# Mutational analysis of a minibinder against a GIY-YIG domain-containing protein

The target was a GIY-YIG domain-containing protein.

Target sequence: MACHMFYTYILYSEKDKKQYIGYTSNLEKRYSEHVNGEVFATKGRLPVKLIFYEAFLEKDDSLRREKYFKTSPGKRSLKIMLKAYLDKQGSS

Starting minibinder: QNPGRKYEITFFVALDNGGRVVKAVFRLRDKKGKVKVIPAADSVVRAFESGDLAEGFKLMEEQAAEILAAAQ

The two are predicted to dock like this:
């Protein structure tokens, strides 16, 4: 039995040191498009790395989560969350 | 689309600069808000780390379905 899931994802731009927040129903395809310079919003910000995603059973939950991450509280939440994982990778 | 669904499941993954998986977990949330954290299977992690994203997403979605079925 397989679930079809919907993705809220975060790319990190090594060029500008900032994040990109996106939504897709096919993260493999969408990430490939970003990496290949096929997405207008990120083609000037390459290279980008996929550093985080959440997968949801419902499209609307994923869209709501993307919208949240684009708000000021949501951006602060991402910064704290990504810092914790990067700290574990670099300092632990 | 599944109005009787008792559980929400999310998959959480964090990657490092080399594309290696730092953490990969499912969070299974019931209607009362209690969360169980279940690690992604080694096969899911290995597929993502090998760069086989199609296989990684397929295996992740299969594990999510197994977790939901077991929770019923």
């Amino acid at each position: 039995m397989a679930c079809h899931m919907f993705y809220t994802y975060i790319l990190y731009s090594e060029k500008d040191k900032k994040q990109y927040i996106g939504y897709t129903s096919n993260l493999e395809k969408r990430y490939s498009e970003h990496v290949n310079g096929e997405v207008f919003a990120t083609k000037g910000r390459l290279p980008v790395k996929l550093i985080f995603y959440e997968a949801f059973l419902e499209k609307d939950d994923s869209l709501r989560r993307e919208k949240y991450f684009k708000t000021s509280p949501g951006k602060r939440s991402l910064k704290i969350m990504l810092k914790a994982y990067l700290d574990k990778q670099g300092s632990s | 689309q599944n109005p009787g669904r008792k559980y929400e499941i999310t998959f959480f993954v964090a990657l490092d600069n080399g594309g290696r998986v730092v953490k990969a977990v499912f969070r299974l949330r019931d209607k009362k808000g209690k969360v169980k954290v279940i690690p992604a299977a080694d096969s899911v992690v290995r597929a993502f780390e090998s760069g086989d994203l199609a296989e990684g997403f397929k295996l992740m979605e299969e594990q999510a379905a197994e977790i939901l079925a077991a929770a019923q």

All structures and binding outcomes below are computational predictions, and none was measured experimentally.

## The binder's first strand and second helix

Mutant F12W/A64L showed a predicted loss in affinity relative to the starting design. Binder Phe12, on the first strand, had rested against target Phe52, while binder Ala64, on the second helix, only grazed target Cys3 and Met5. Both replacements added bulk that may have crowded the interface, but the mutant could not be placed reliably on the target. The starting design remained the current lead.

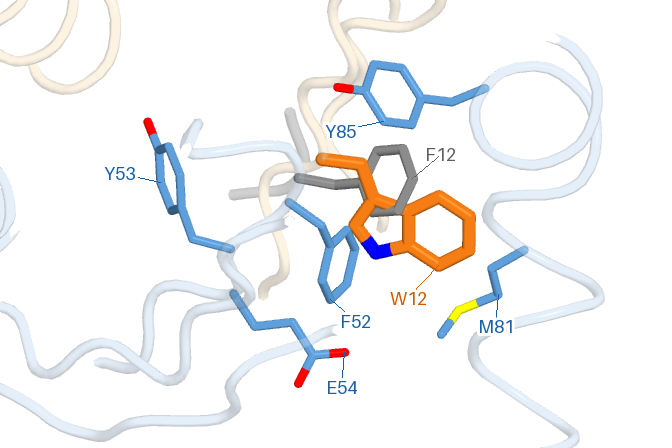
F12W near target Phe52, Tyr53, Glu54, Met81 and Tyr85, with the old side chain in gray, the new one in orange and target residues in blue. Throughout, dashed lines are the polar contacts of just the one model drawn; the text counts only contacts that most of the models share.

The affinity of the E61F/L68W mutant was estimated to be lower than that of the current lead. On the binder's second helix, Glu61 had hydrogen-bonded to target Tyr7 and the backbone of target Met5, and Leu68 had contacted target Leu57. A phenylalanine side chain cannot make those hydrogen bonds. With no dependable model of the complex, however, their loss could not be separated from the effect of the larger tryptophan.

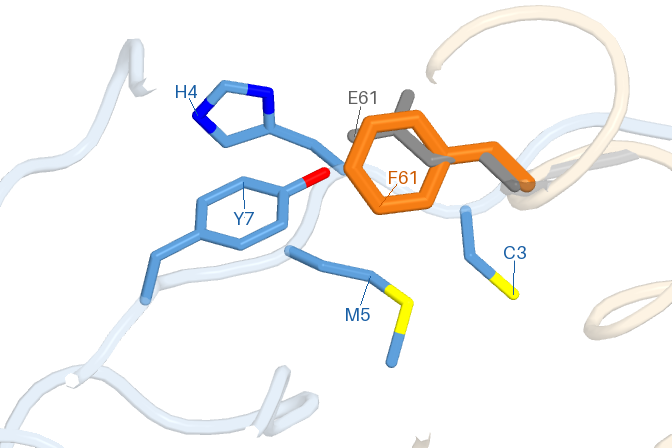
E61F, superimposed on the earlier design's pose, with target Cys3, His4, Met5 and Tyr7.

Carrying T10W and A54N, the modelled complex appeared less stable than that of the current lead. Binder Thr10 on the strand had lain against target Phe56, and binder Ala54 on the helix against target Glu28. Replacing threonine, a good strand former, with a bulky indole may have disturbed the fit, although the mutant's binding mode was too uncertain to show this.

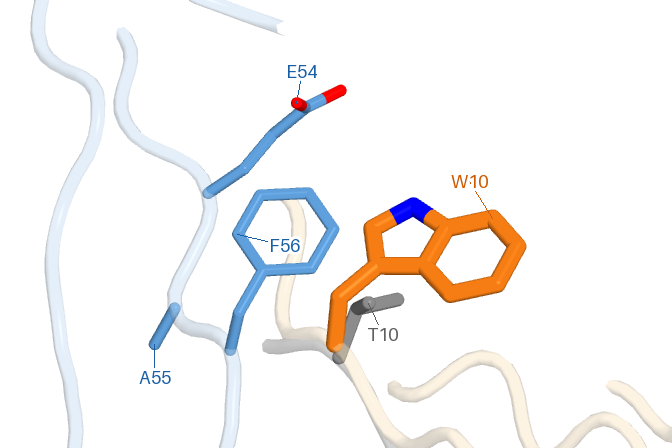
T10W with target Glu54, Ala55 and Phe56.

In the I9Y/L53E mutant, predicted binding was weaker than in the current lead. Binder Ile9 had made a hydrophobic contact with target Leu57, and binder Leu53 had packed against target Glu28 and Tyr31. No reliable pose emerged. Repulsion between the new glutamate and target Glu28 was one possible cause, and a poor fit of the tyrosine ring was another.

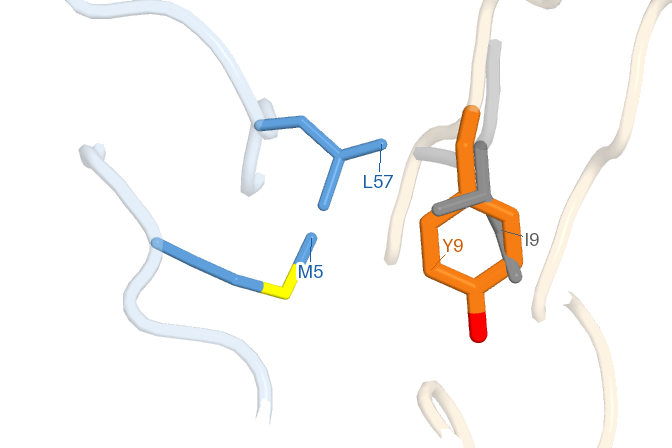
I9Y, superimposed on the earlier design's pose, with target Met5 and Leu57.

The computed effect of L53N with A65L was to reduce binding. These helix mutations put a short polar amide where the binder had met target Glu28 and Tyr31, and enlarged the side chain next to target Ala2. Either might have loosened the helix's packing, but the mutant's placement was unresolved, and the starting design was retained.

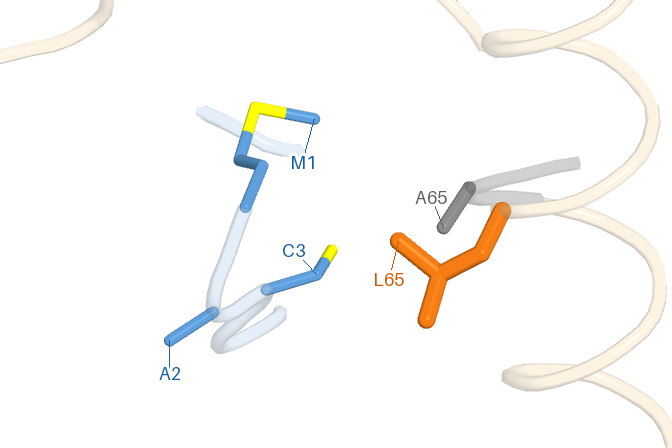
A65L with target Met1, Ala2 and Cys3.

## The strand opposite target Phe52 and Tyr53

Mutant F12M/A14Y showed essentially no change in predicted affinity. Binder Met12 kept the contact with target Phe52 and also reached Glu54. At binder position 14, alanine had touched target Tyr85, whereas tyrosine lay against Phe52. This patch apparently accepted more than one arrangement of side chains, and neither mutation was carried forward.

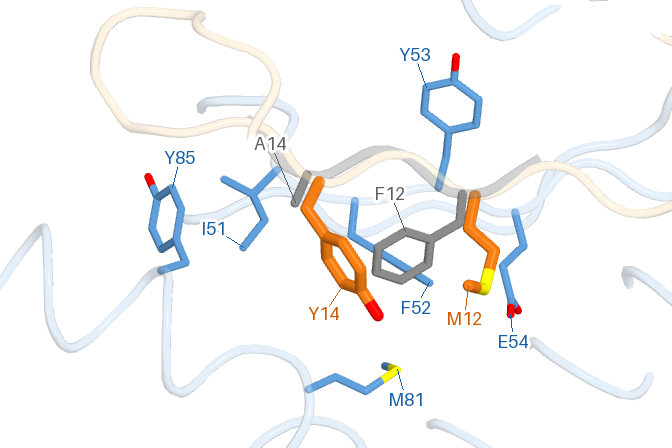
F12M and A14Y with target Ile51, Phe52, Tyr53, Glu54, Met81 and Tyr85.

The A14F/L53K mutant had an estimated affinity close to that of the current lead. Binder Phe14 traded alanine's contact with target Tyr85 for the hydrophobic group of Phe52, Met81 and Leu82, and binder Asn17 gained a hydrogen bond to target Tyr85. Binder Lys53 stayed against target Glu28 but lost Tyr31. Gains and losses may have cancelled, and the lead was unchanged.

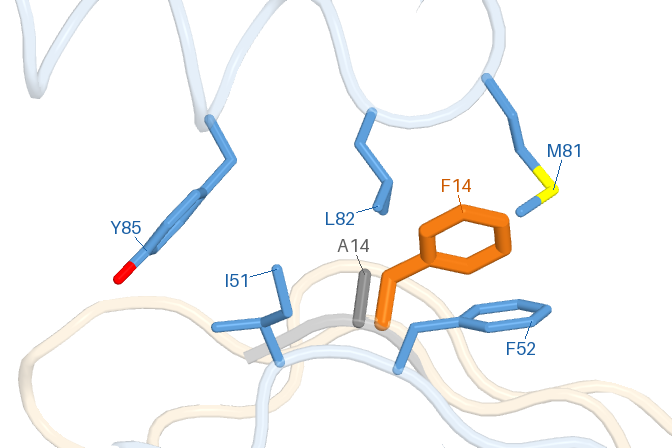
A14F with target Ile51, Phe52, Met81, Leu82 and Tyr85.

With V13L alone, the modelled complex appeared far more stable than that of the current lead. Like valine, binder Leu13 paired with target Tyr53 through a backbone hydrogen bond and packed against it. Binder Asn17 also gained a contact with target Lys88. Since position 13 kept the same partner, the contacts did not readily explain so large an effect, though the longer side chain may have covered the aromatic ring better. This mutant became the current lead.

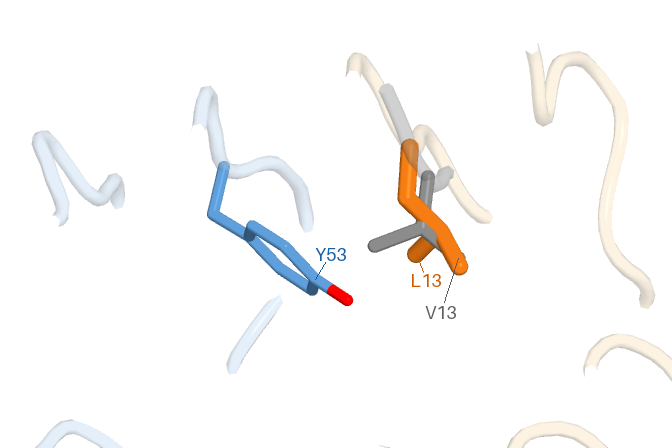
V13L with target Tyr53.

## The helix at target Met5 and Tyr7, and the neighbouring strand

In the F12N/E61S mutant, the predicted interaction was weaker than in the current lead. Binder Asn12 preserved the lead's contact with target Glu54 and added a hydrogen bond to it. Binder Ser61, however, gave up glutamate's packing against target Met5 and its hydrogen bond to Tyr7, and binder Ala65 lost target Ala2. Serine was probably too short to anchor the helix, although its effect was not isolated. Both mutations were dropped.

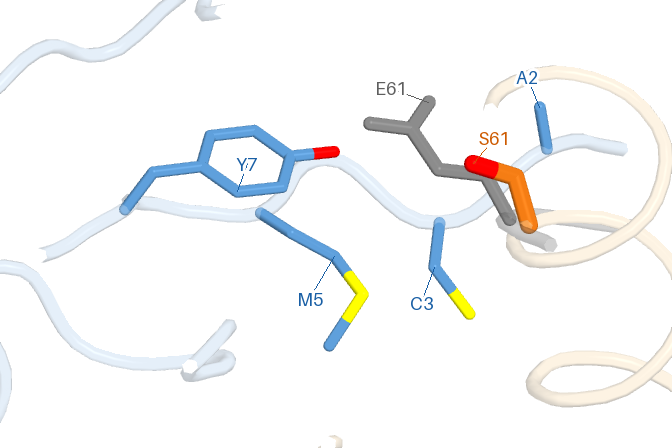
E61S with target Ala2, Cys3, Met5 and Tyr7.

Together, E8D and E61R greatly boosted predicted binding. Binder Arg61 packed against target Met5 and hydrogen-bonded to Tyr7, as glutamate had, while binder Asp8 remained near the like charge of target Asp61. These unchanged partners did not account for the gain. Arginine may have better suited a surface that includes the acidic target Glu28, or the shorter aspartate may have eased repulsion. Both mutations joined V13L in the current lead.

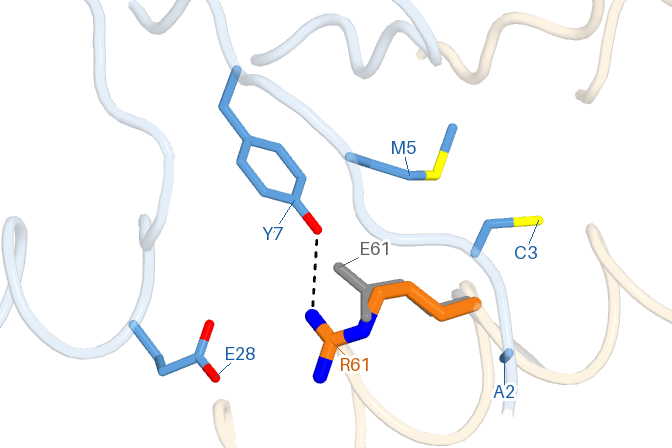
E61R with target Ala2, Cys3, Met5, Tyr7 and Glu28.

Mutant F12T/E62D gave a gain in predicted affinity. Binder Thr12 contacted target Phe52 and Glu54, as phenylalanine had in the lead, while binder Asp62 lost a marginal contact with target Ala2. The β-branched threonine may have steadied the paired strand, but a contribution from the helix mutation could not be excluded. Both were incorporated into the current lead.

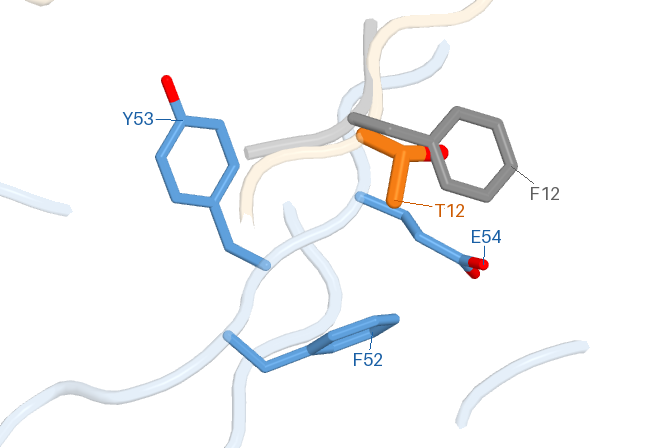
F12T with target Phe52, Tyr53 and Glu54.

## The first strand and its flanking loops

The affinity of the D8G/I9E mutant was estimated to be lower than that of the current lead. Binder Gly8 removed the charge near target Asp61, but binder Glu9 abandoned isoleucine's contact with target Leu57 and lay against Phe56 and the negatively charged Glu54. Binder Arg5 lost both target Leu57 and its salt bridge to Glu58, and binder Arg61 lost target Met5. An acid at a hydrophobic position, next to a flexible glycine, plausibly unsettled this end of the strand.

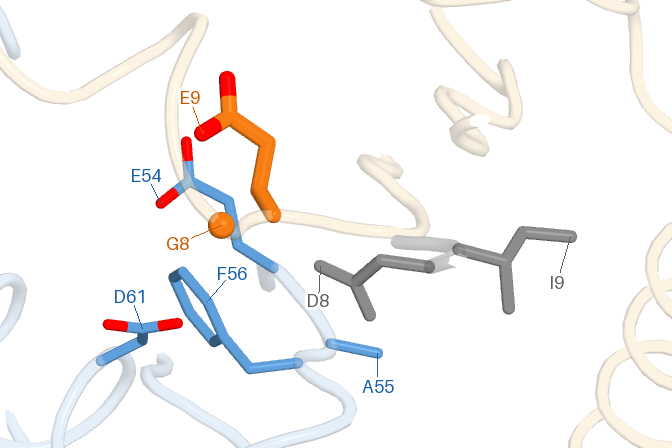
I9E and D8G, with the old binder superimposed on the new pose, beside target Glu54, Ala55, Phe56 and Asp61.

Carrying F11R and D16L, the modelled complex appeared far less stable than that of the current lead. Binder Phe11 had packed against target Tyr53 and formed a backbone hydrogen bond with Ala55. Arg11 instead made a salt bridge to target Glu54, close to the like charge of target Arg65. The binder shifted, so that its Thr12 paired with target Ala55 and its Leu16 with target Ile51. This suggested that losing the aromatic anchor had let the strand slip out of register, and the lead was kept.

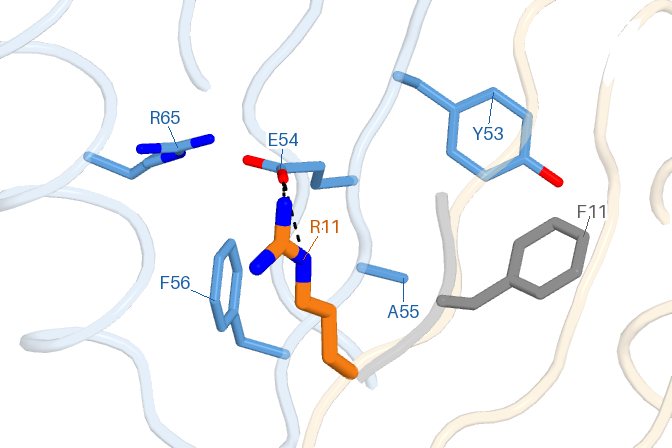
F11R with target Tyr53, Glu54, Ala55, Phe56 and Arg65.

In the D16L/A54N mutant, predicted binding was about as strong as in the current lead. Binder loop residue 16 moved from target Ala84 to the hydrophobic Ile51 and Leu86, and binder Asn54 rested on target Glu28, which alanine had only brushed. Neither mutation was adopted. Their tolerance here pointed to F11R and T10W as the likelier causes of the losses in the earlier pairs.

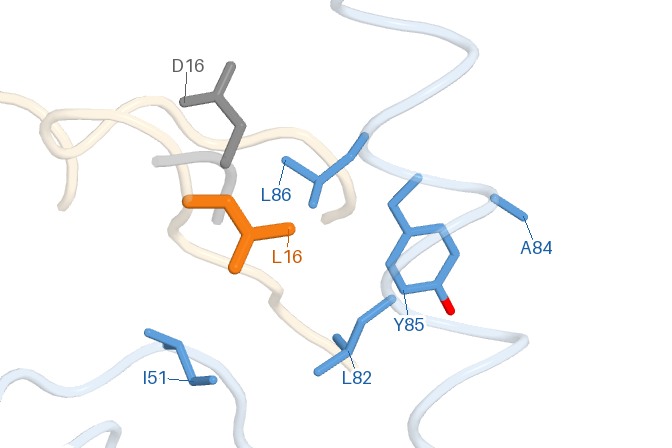
D16L with target Ile51, Leu82, Ala84, Tyr85 and Leu86.

## The surface around target Tyr53 and the interface rim

The computed effect of L13S with F57W was to reduce binding. Binder Ser13 still paired with target Tyr53 but offered little nonpolar surface. On the second helix, Trp57 kept phenylalanine's contacts with target Leu27, Glu28 and Tyr53, exchanged Tyr7 for Leu50, and hydrogen-bonded to Tyr53. Binder Phe48 meanwhile lost contact with that ring. Poorer hydrophobic packing, from either mutation, may have outweighed the added hydrogen bond.

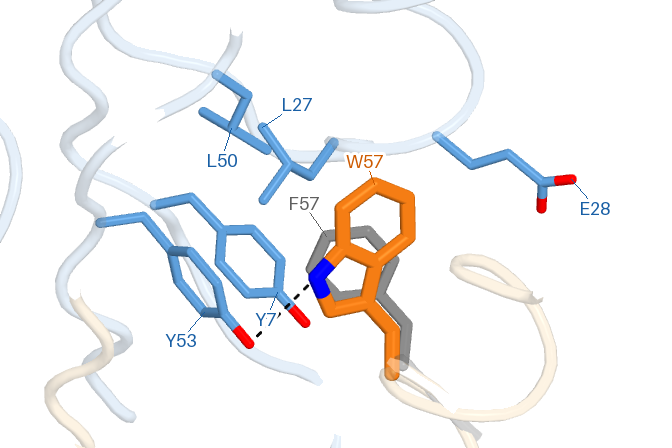
F57W with target Tyr7, Leu27, Glu28, Leu50 and Tyr53.

Mutant A54P showed no appreciable change in predicted affinity. Binder Pro54 made fuller contact with target Glu28 than alanine had. Proline usually disrupts helices, but was probably tolerated because this position lay near the start of the second helix. The lead stayed as it was.

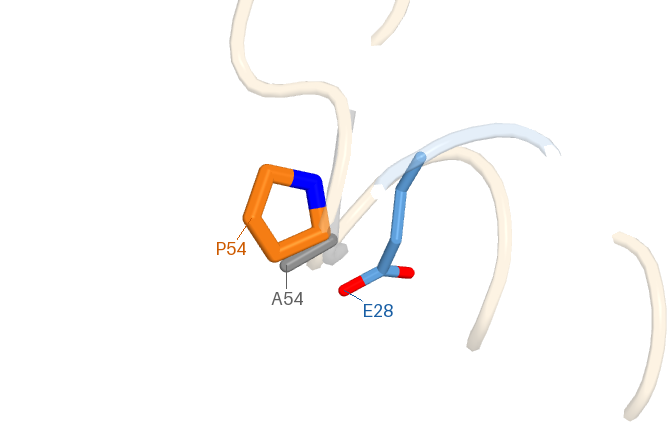
A54P with target Glu28.

The L13Y/A54K mutant had an estimated affinity close to that of the current lead. Binder Tyr13 preserved the backbone hydrogen bond and packing with target Tyr53, consistent with a preference for a side chain larger than valine. Binder Lys54 lay against target Glu28 with no evident salt bridge. Neither mutation was retained.

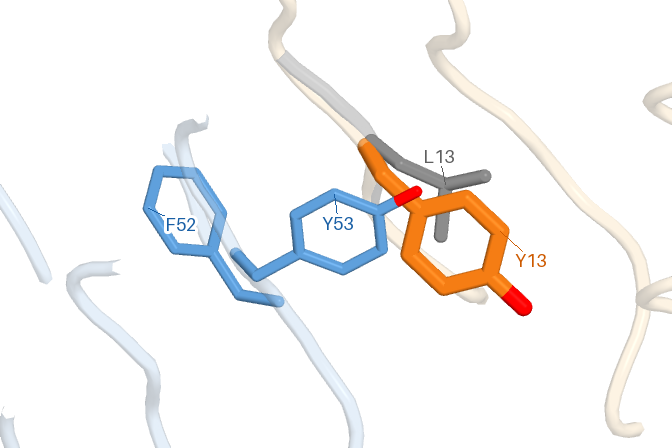
L13Y with target Phe52 and Tyr53.

Combining R5G with D16L left predicted binding about as it was. Binder Gly5 lost arginine's contact with target Leu57 and its salt bridge to Glu58, while binder Leu16 again left target Ala84 for Ile51 and Leu86. Because D16L had also been part of an earlier neutral pair, the loop salt bridge seemed to contribute little, although compensation remained possible. The lead was not replaced.

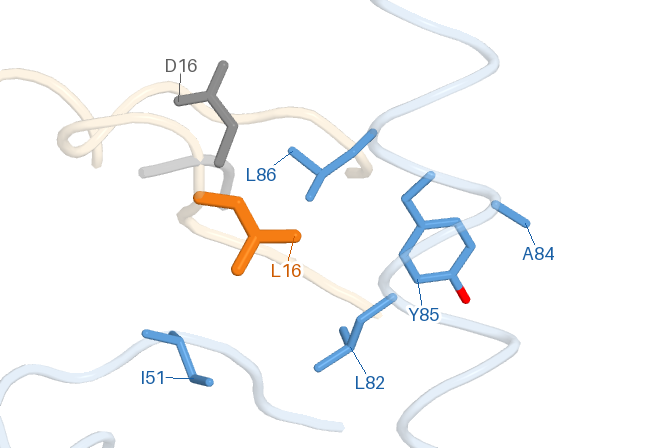
D16L with target Ile51, Leu82, Ala84, Tyr85 and Leu86.

## The interface as a whole

The best design carried E8D, F12T, V13L, E61R and E62D. It was predicted to bind far better than the starting design, and its interface was modelled with confidence.

Final minibinder: QNPGRKYDITFTLALDNGGRVVKAVFRLRDKKGKVKVIPAADSVVRAFESGDLAEGFKLMRDQAAEILAAAQ

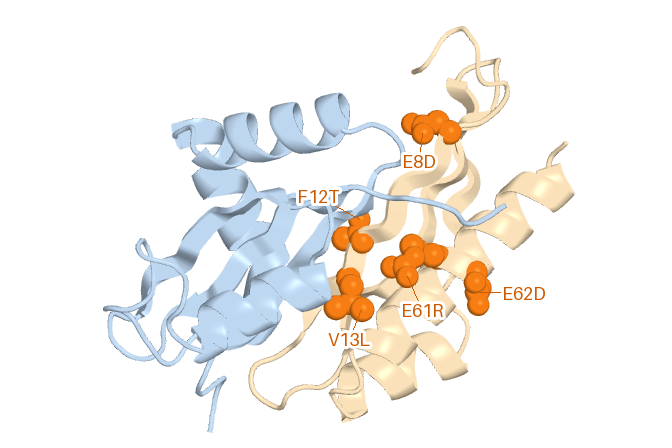
The final complex, with the target in pale blue, the binder in pale orange and side chains that differ from the start as orange spheres.

The predictions favored a binder strand whose residues 11, 13 and 15 paired through the backbone with target Ala55, Tyr53 and Ile51, respectively. Target Tyr53 was the centre of a hydrophobic cluster formed by binder Phe11, Leu13, Phe48 and Phe57. Leucine in place of valine at position 13 was the only gain traced to a single mutation, and tyrosine also appeared acceptable there. Evidence from paired mutations favored isoleucine at position 9 against target Leu57, threonine at 12 beside target Phe52 and Glu54, and a long hydrogen-bonding side chain at 61, preferably arginine, reaching target Met5 and Tyr7.

Binder positions 5, 14, 16 and 54 appeared permissive, and extra contacts at the last three brought no predicted benefit. With the caveat that each was tested alongside another mutation, the predictions argued against glutamate or tyrosine at 9, arginine at 11, tryptophan at 10, 12 or 57, serine at 13, glutamate or asparagine at 53, and serine or phenylalanine at 61. Above all, they favored preserving the strand register and the nonpolar packing around target Tyr53 over adding new polar contacts.